# Exploring substitutions in a minibinder against isopentenyl-diphosphate delta-isomerase

The target is isopentenyl-diphosphate delta-isomerase from Bacteroidota.

Target sequence: MESGNEYVILVNERDEPRGFMEKLPAHKGGKLHRAFSVFIFNSKGEMLLQQRAAGKYHSALLWSNACCSHPAPYSDLSNSAVRRLEKEMGIICQLKPAFHFTYKAELENGITEHEFDHVFVGVSDETPSPDKNEVENWRWISIEELVSEITKSPEKFTEWFRICYVKAVNSFNDIFHHGKILQL

Starting binder sequence: SFPMKFKVTKRKGKFEVKFLEVDDDVTDEDKQSFVNVIQSLNDEQLKNFMKQFAPDGEYELTEDNQ

All structures and changes in binding described here are computed, not measured.

## Asp23Tyr and Gln45Trp

Introduced into the starting binder, our first reference, Asp23Tyr and Gln45Trp produce a large loss in predicted binding. In the reference, loop residue Asp23 forms a salt bridge with target Arg18, and Gln45 in helix 2 rests against target Tyr74. The mutant cannot be placed reliably on the target. Either the lost charge or the added aromatic bulk could be responsible.

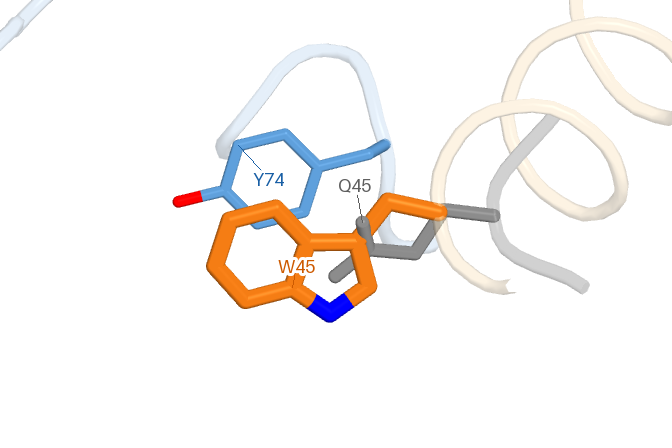
Gln45Trp beside target Tyr74, with the old side chain in gray, the new one in orange and the target in blue. Throughout, dashed lines are the polar contacts of just the one model drawn; the discussion ignores those that don't recur across predictions.

## Phe2Tyr

With Phe2Tyr, predicted affinity is greatly diminished versus the reference. Binder loop residue Phe2 lies against target Pro17, Arg18 and Gly19, and tyrosine keeps the same partners, so the contacts do not explain the loss. One possibility is that the added hydroxyl sheds water without gaining a hydrogen bond.

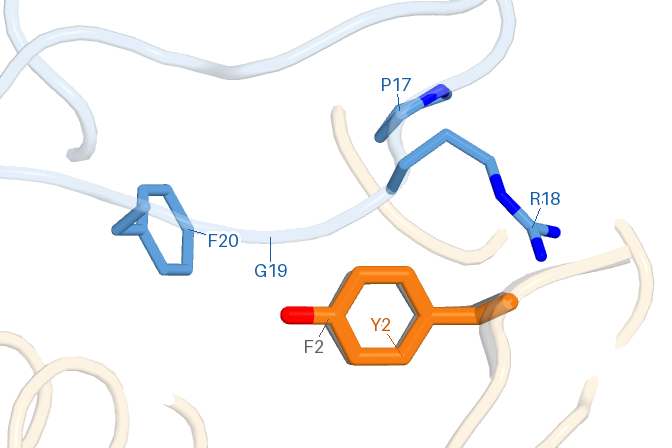
Phe2Tyr with target Pro17, Arg18, Gly19 and Phe20.

## Asn48Gly

If Asn48Gly is introduced, the prediction is improved binding. This helix 2 position only grazes target Tyr74, whether it holds asparagine or glycine, but the neighboring binder residue Phe49 now packs against that tyrosine. Glycine usually costs a helix some stability, yet here removing a side chain may let the two rings meet. This mutant becomes the reference.

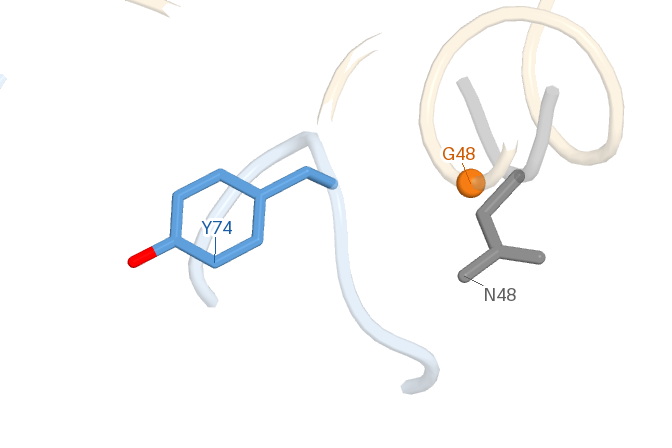
Asn48Gly beside target Tyr74.

## Pro3Asp

Pro3Asp appears to leave modelled affinity far lower. Binder loop residue Pro3 sits against target Arg18, and with aspartate there is no dependable model of the complex. Although an acid could pair with arginine, the loop may depend more on proline's rigidity and packing surface.

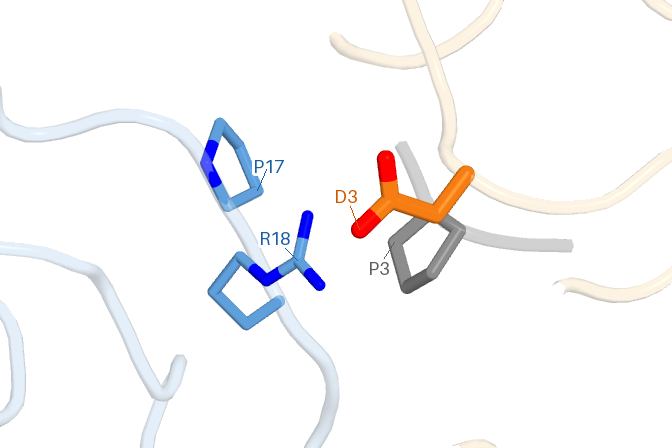
Pro3Asp laid onto the reference pose, with target Pro17 and Arg18.

## Gln52Asn and Phe53Asp

Together, Gln52Asn and Phe53Asp cause a steep drop in predicted binding. In the reference's helix 2, Gln52 hydrogen bonds to the backbone of target Pro73 and Ser75, while Phe53 covers target Ile9, Pro17, Phe20 and Pro73. The mutant's placement is uncertain. A charge on that hydrophobic patch is a likely cause, although the two substitutions are not separated.

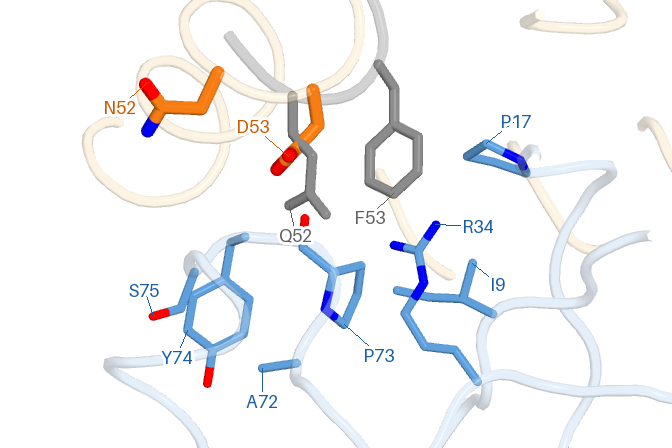
Gln52Asn and Phe53Asp laid onto the reference pose, with target residues including Ile9, Pro17, Pro73 and Ser75.

## Ser33Thr and Phe49Met

For Ser33Thr with Phe49Met, computed affinity falls far below the reference. In binder helix 1, threonine turns serine's marginal contact with target Tyr7 and Phe20 into packing. Binder Met49, however, keeps only target Phe20 and Tyr74, giving up Pro73, and binder Asn36 loses both its hydrogen bond and its packing with target Tyr7. A local gain can come with losses elsewhere, so inspect the whole interface.

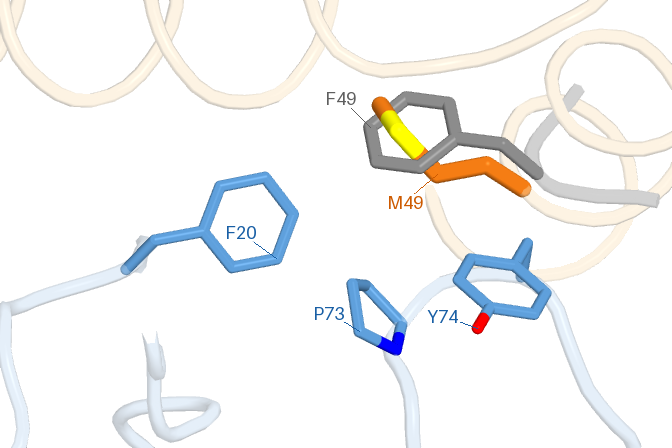
Phe49Met with target Phe20, Pro73 and Tyr74.

## Asp25Trp

If Asp25Trp is introduced, binding is expected to be severely impaired. In the current reference, loop residue Asp25 forms a salt bridge with target Arg18. Tryptophan removes the charge and adds a large ring, either of which may explain why no convincing bound arrangement emerges.

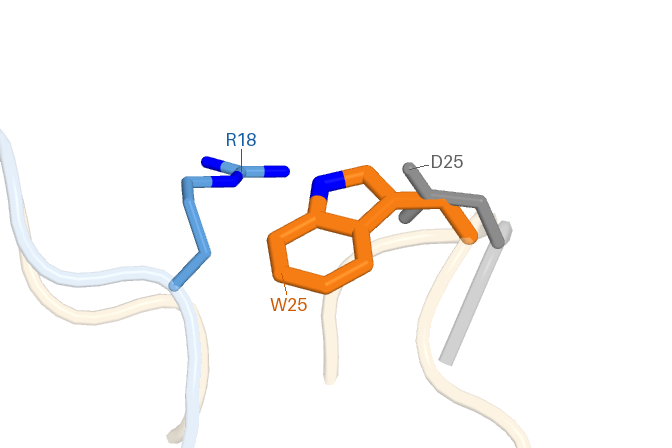
Asp25Trp laid onto the reference pose, with target Arg18.

## Gln45Phe

It would seem that Gln45Phe leaves predicted affinity much lower. Binder Gln45 leans on target Tyr74, but with phenylalanine the complex can no longer be modelled with confidence. This position may need a flexible or polar side chain, even though its partner is aromatic.

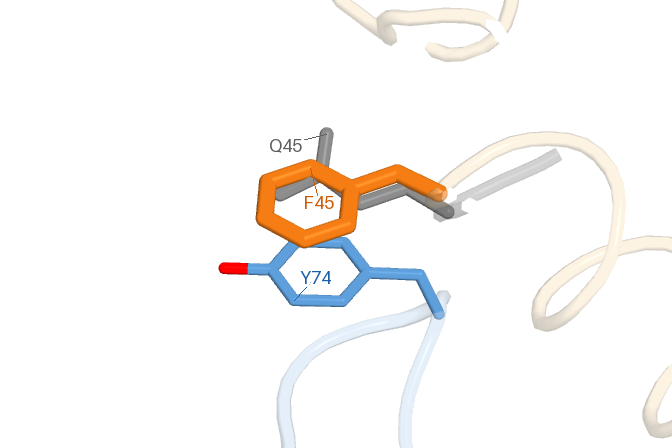
Gln45Phe beside target Tyr74.

## Met4Leu and Phe49Met

Added to the reference, Met4Leu and Phe49Met produce a large loss in computed binding. In binder strand 1, Met4 brushes target Arg18, whereas leucine makes no consistent contact. Binder Met49 this time retains target Phe20, Pro73 and Tyr74, yet binder Asn36 again lets go of target Tyr7. The recurrence casts suspicion on Phe49Met, though neither mutant tests it alone.

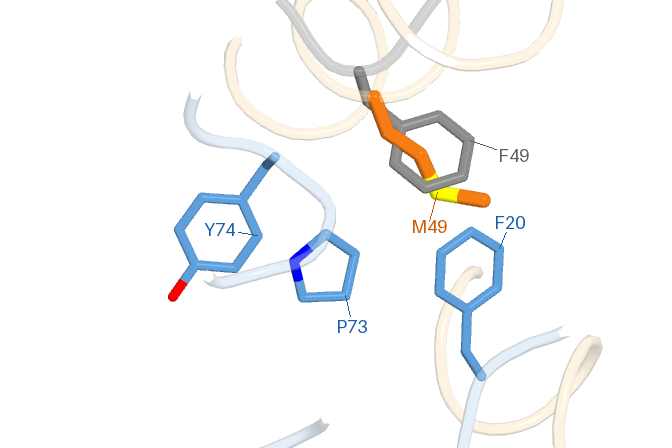
Phe49Met among target Phe20, Pro73 and Tyr74.

## Gly48Tyr

With Gly48Tyr, predicted affinity is diminished versus the reference. Where glycine scarcely reaches target Tyr74, the new ring contacts target Tyr74, Ser75 and Asp76. Meanwhile, binder Phe49 loses target Tyr74, binder Phe53 loses target Pro73, and binder Gln52 loses its hydrogen bond to the backbone of target Ser75. The added bulk seems to displace more useful contacts along helix 2.

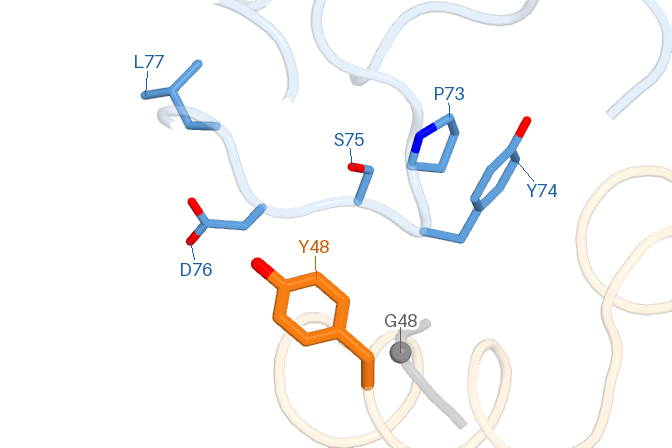
Gly48Tyr with target residues Pro73 through Leu77.

## Pro3Tyr and Gln52Asn

If Pro3Tyr and Gln52Asn are introduced, the computed verdict is impaired binding. Binder Asn52 preserves the hydrogen bonds to the backbone of target Pro73 and Ser75, but Tyr3 gives up proline's contact with target Arg18 and finds no stable replacement.

Binder Ser1 and Asn36 lose their hydrogen bonds to target Arg18 and Tyr7, respectively, and binder Phe2 leaves target Gly19. Binder Ser33 gains packing and a backbone hydrogen bond with target Phe20, apparently too little to compensate. The pattern suggests a disturbed N-terminal loop.

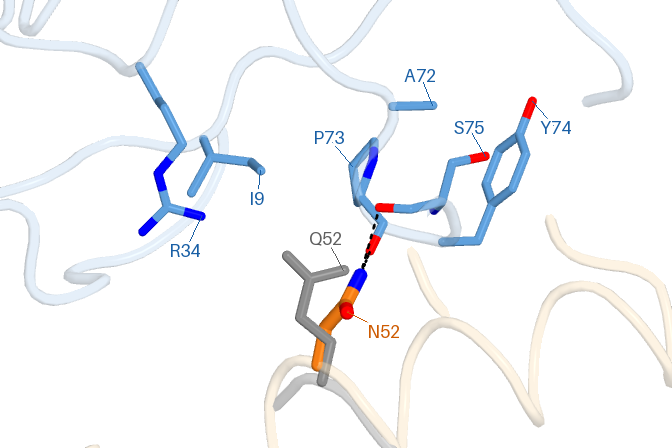
Gln52Asn with target residues including Arg34, Pro73 and Ser75.

## Phe2Tyr and Val37Gln

Phe2Tyr with Val37Gln appears to leave modelled affinity far lower. In the reference, Phe2 meets target Pro17, Gly19 and Phe20, and Val37 in helix 1 nestles among target Tyr7, Phe20 and Pro73. The mutant has no well-defined binding mode. A longer, polar glutamine probably suits valine's niche poorly, but Phe2Tyr could account for the loss by itself.

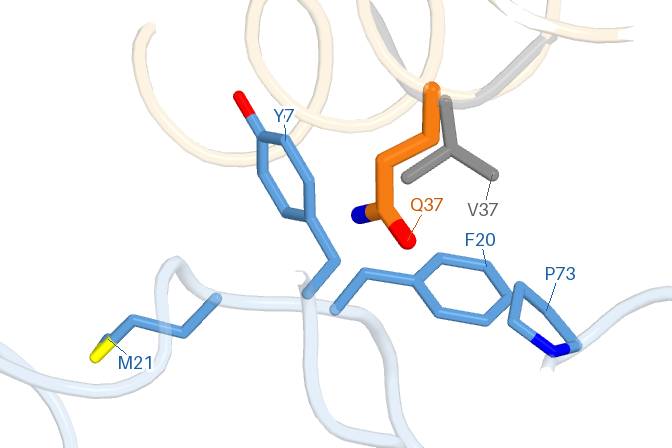
Val37Gln laid onto the reference pose, with target Tyr7, Phe20, Met21 and Pro73.

## Gln45Met and Phe53Trp

Introduced into the reference, Gln45Met and Phe53Trp sharply reduce predicted binding. Binder Met45 still touches target Tyr74. Binder Trp53 keeps target Ile9, Pro17 and Phe20, but trades packing against target Pro73 for a hydrogen bond to its backbone, while binder Gln52 loses its bond to target Ser75. The larger ring may crowd the site, although methionine could also contribute.

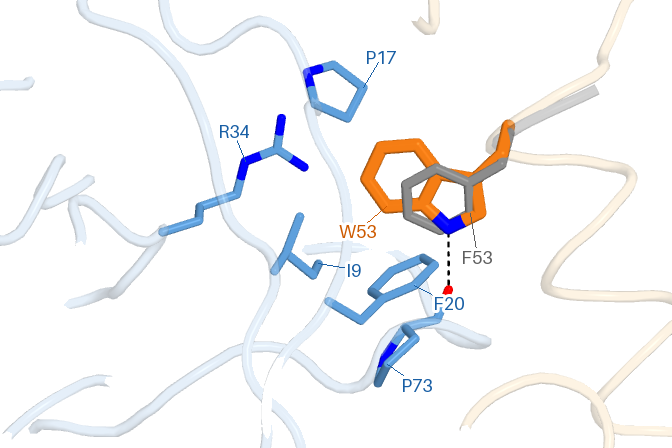
Phe53Trp with target Ile9, Pro17, Phe20, Arg34 and Pro73.

## Asp25Leu and Gln52Asn

For Asp25Leu with Gln52Asn, expected affinity is greatly diminished. Leucine cannot make binder Asp25's salt bridge to target Arg18, and asparagine shortens the side chain that reaches the backbone of target Pro73 and Ser75. No reliable complex emerges. Since Asn52 can keep those bonds in another mutant, the missing acid is the likelier cause.

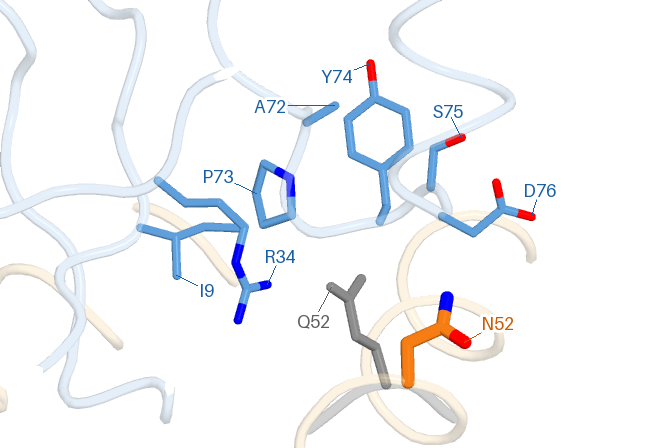
Gln52Asn laid onto the reference pose, with target residues including Arg34, Pro73 and Ser75.

## Phe49Tyr

If Phe49Tyr is introduced, the prediction is a severe impairment of binding. Binder Phe49 fits against target Phe20, Pro73 and Tyr74, and adding a single hydroxyl leaves the binder's position in doubt. This largely nonpolar site may offer that group neither room nor a hydrogen-bond partner.

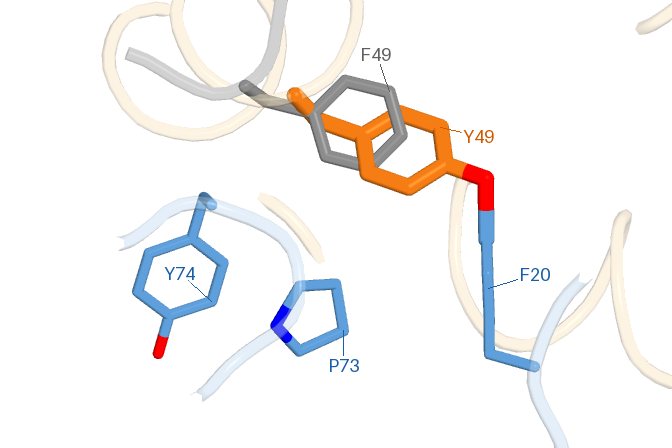
Phe49Tyr with target Phe20, Pro73 and Tyr74.

## Phe2Tyr in the Gly48 background

It would seem that Phe2Tyr leaves predicted affinity much lower in this background too. Of binder Phe2's partners, target Pro17, Gly19 and Phe20, tyrosine retains only Pro17. Binder Ser1 also loses its backbone hydrogen bond to target Arg18, and binder Asn36 its packing against target Tyr7. The same outcome in two backgrounds suggests that the hydroxyl is poorly tolerated here.

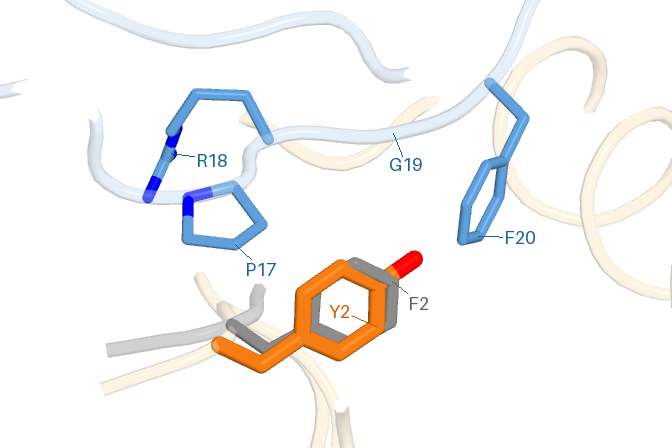
Phe2Tyr beside target residues Pro17 through Phe20.

## Ser33Ala and Phe34Leu

Introduced into the reference, Ser33Ala and Phe34Leu produce a gain in predicted binding. In binder helix 1, Ser33 only skims target Tyr7 and Phe20, whereas alanine settles against Phe20. Binder Leu34 maintains phenylalanine's contact with that same ring.

Alanine favors helices and offers a nonpolar surface, and leucine may fit more easily than an aromatic ring, but neither substitution can be credited alone. Both join Gly48 in the new reference.

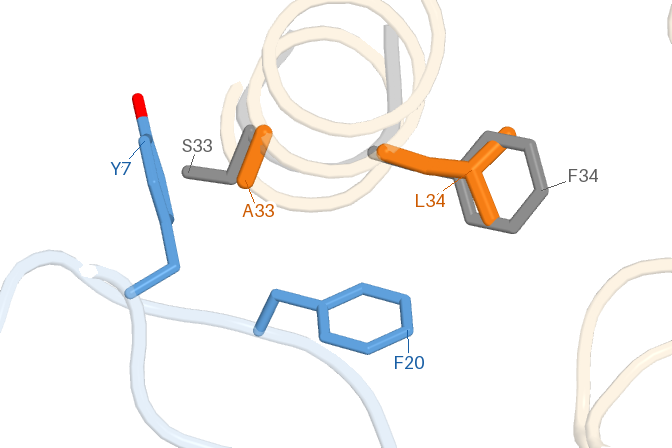
Ser33Ala and Phe34Leu with target Tyr7 and Phe20.

## Pro3Glu and Gly48Val

With Pro3Glu and Gly48Val, computed affinity drops far below the new reference. Binder Glu3 keeps proline's contact with target Arg18 and adds a salt bridge. Binder Val48 presses against target Tyr74 and Ser75, while binder Phe49 loses Tyr74, as it does with Gly48Tyr. Crowding at position 48, a looser loop without proline, or both may outweigh the new charge pair.

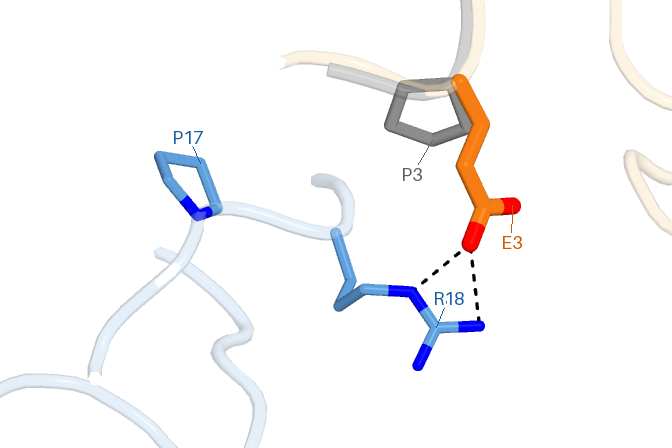
Pro3Glu with target Pro17 and Arg18.

## Asn48Gly, Ser33Ala and Phe34Leu together

The best design overall carries Ser33Ala, Phe34Leu and Asn48Gly. It is predicted to bind far better than the starting binder, and its interface is modelled with confidence.

Final binder sequence: SFPMKFKVTKRKGKFEVKFLEVDDDVTDEDKQALVNVIQSLNDEQLKGFMKQFAPDGEYELTEDNQ

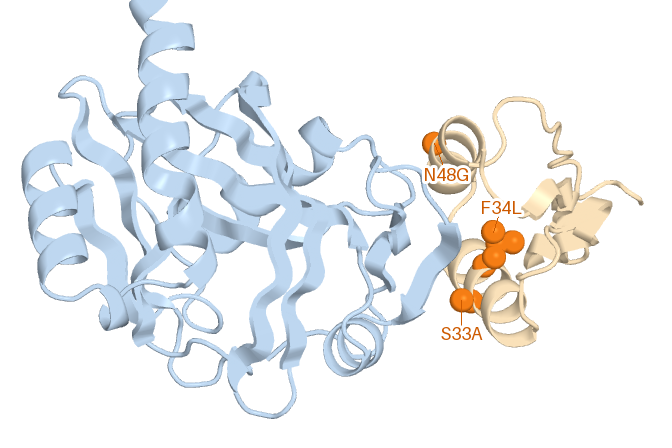
The final complex, with the target in pale blue, the binder in pale orange and the side chains that differ from the start as orange spheres.

## What this target wants from a binder

The predictions favor a closely fitted hydrophobic face over target Ile9, Pro17, Phe20, Pro73 and Tyr74. Phenylalanine is preferred at binder positions 2, 49 and 53, supported by the aliphatic Ala33, Leu34 and Val37 around target Phe20, and by binder Leu41 and Gln45 on target Tyr74. Glycine is the best residue tried at binder position 48, apparently because it lets Phe49 reach that tyrosine.

Around this face, the models favor amides that make hydrogen bonds: binder Asn36 to target Tyr7, and binder Gln52 to target Arg34 and the Pro73 backbone. They also favor proline at binder position 3, against target Arg18. Binder Asp23 and Asp25 seem worth keeping, although neither shows a salt bridge in the final model.

The predictions disfavor tyrosine at binder positions 2 and 49, aromatic rings at 45, bulk at 48, and replacing Pro3 or Asp25. The evidence against changing Asp23, Val37, Gln52 or Phe53 is less direct, since it comes only from paired substitutions. Overall, they favor smaller side chains that preserve or extend the existing packing over larger ones that add contacts at their neighbors' expense.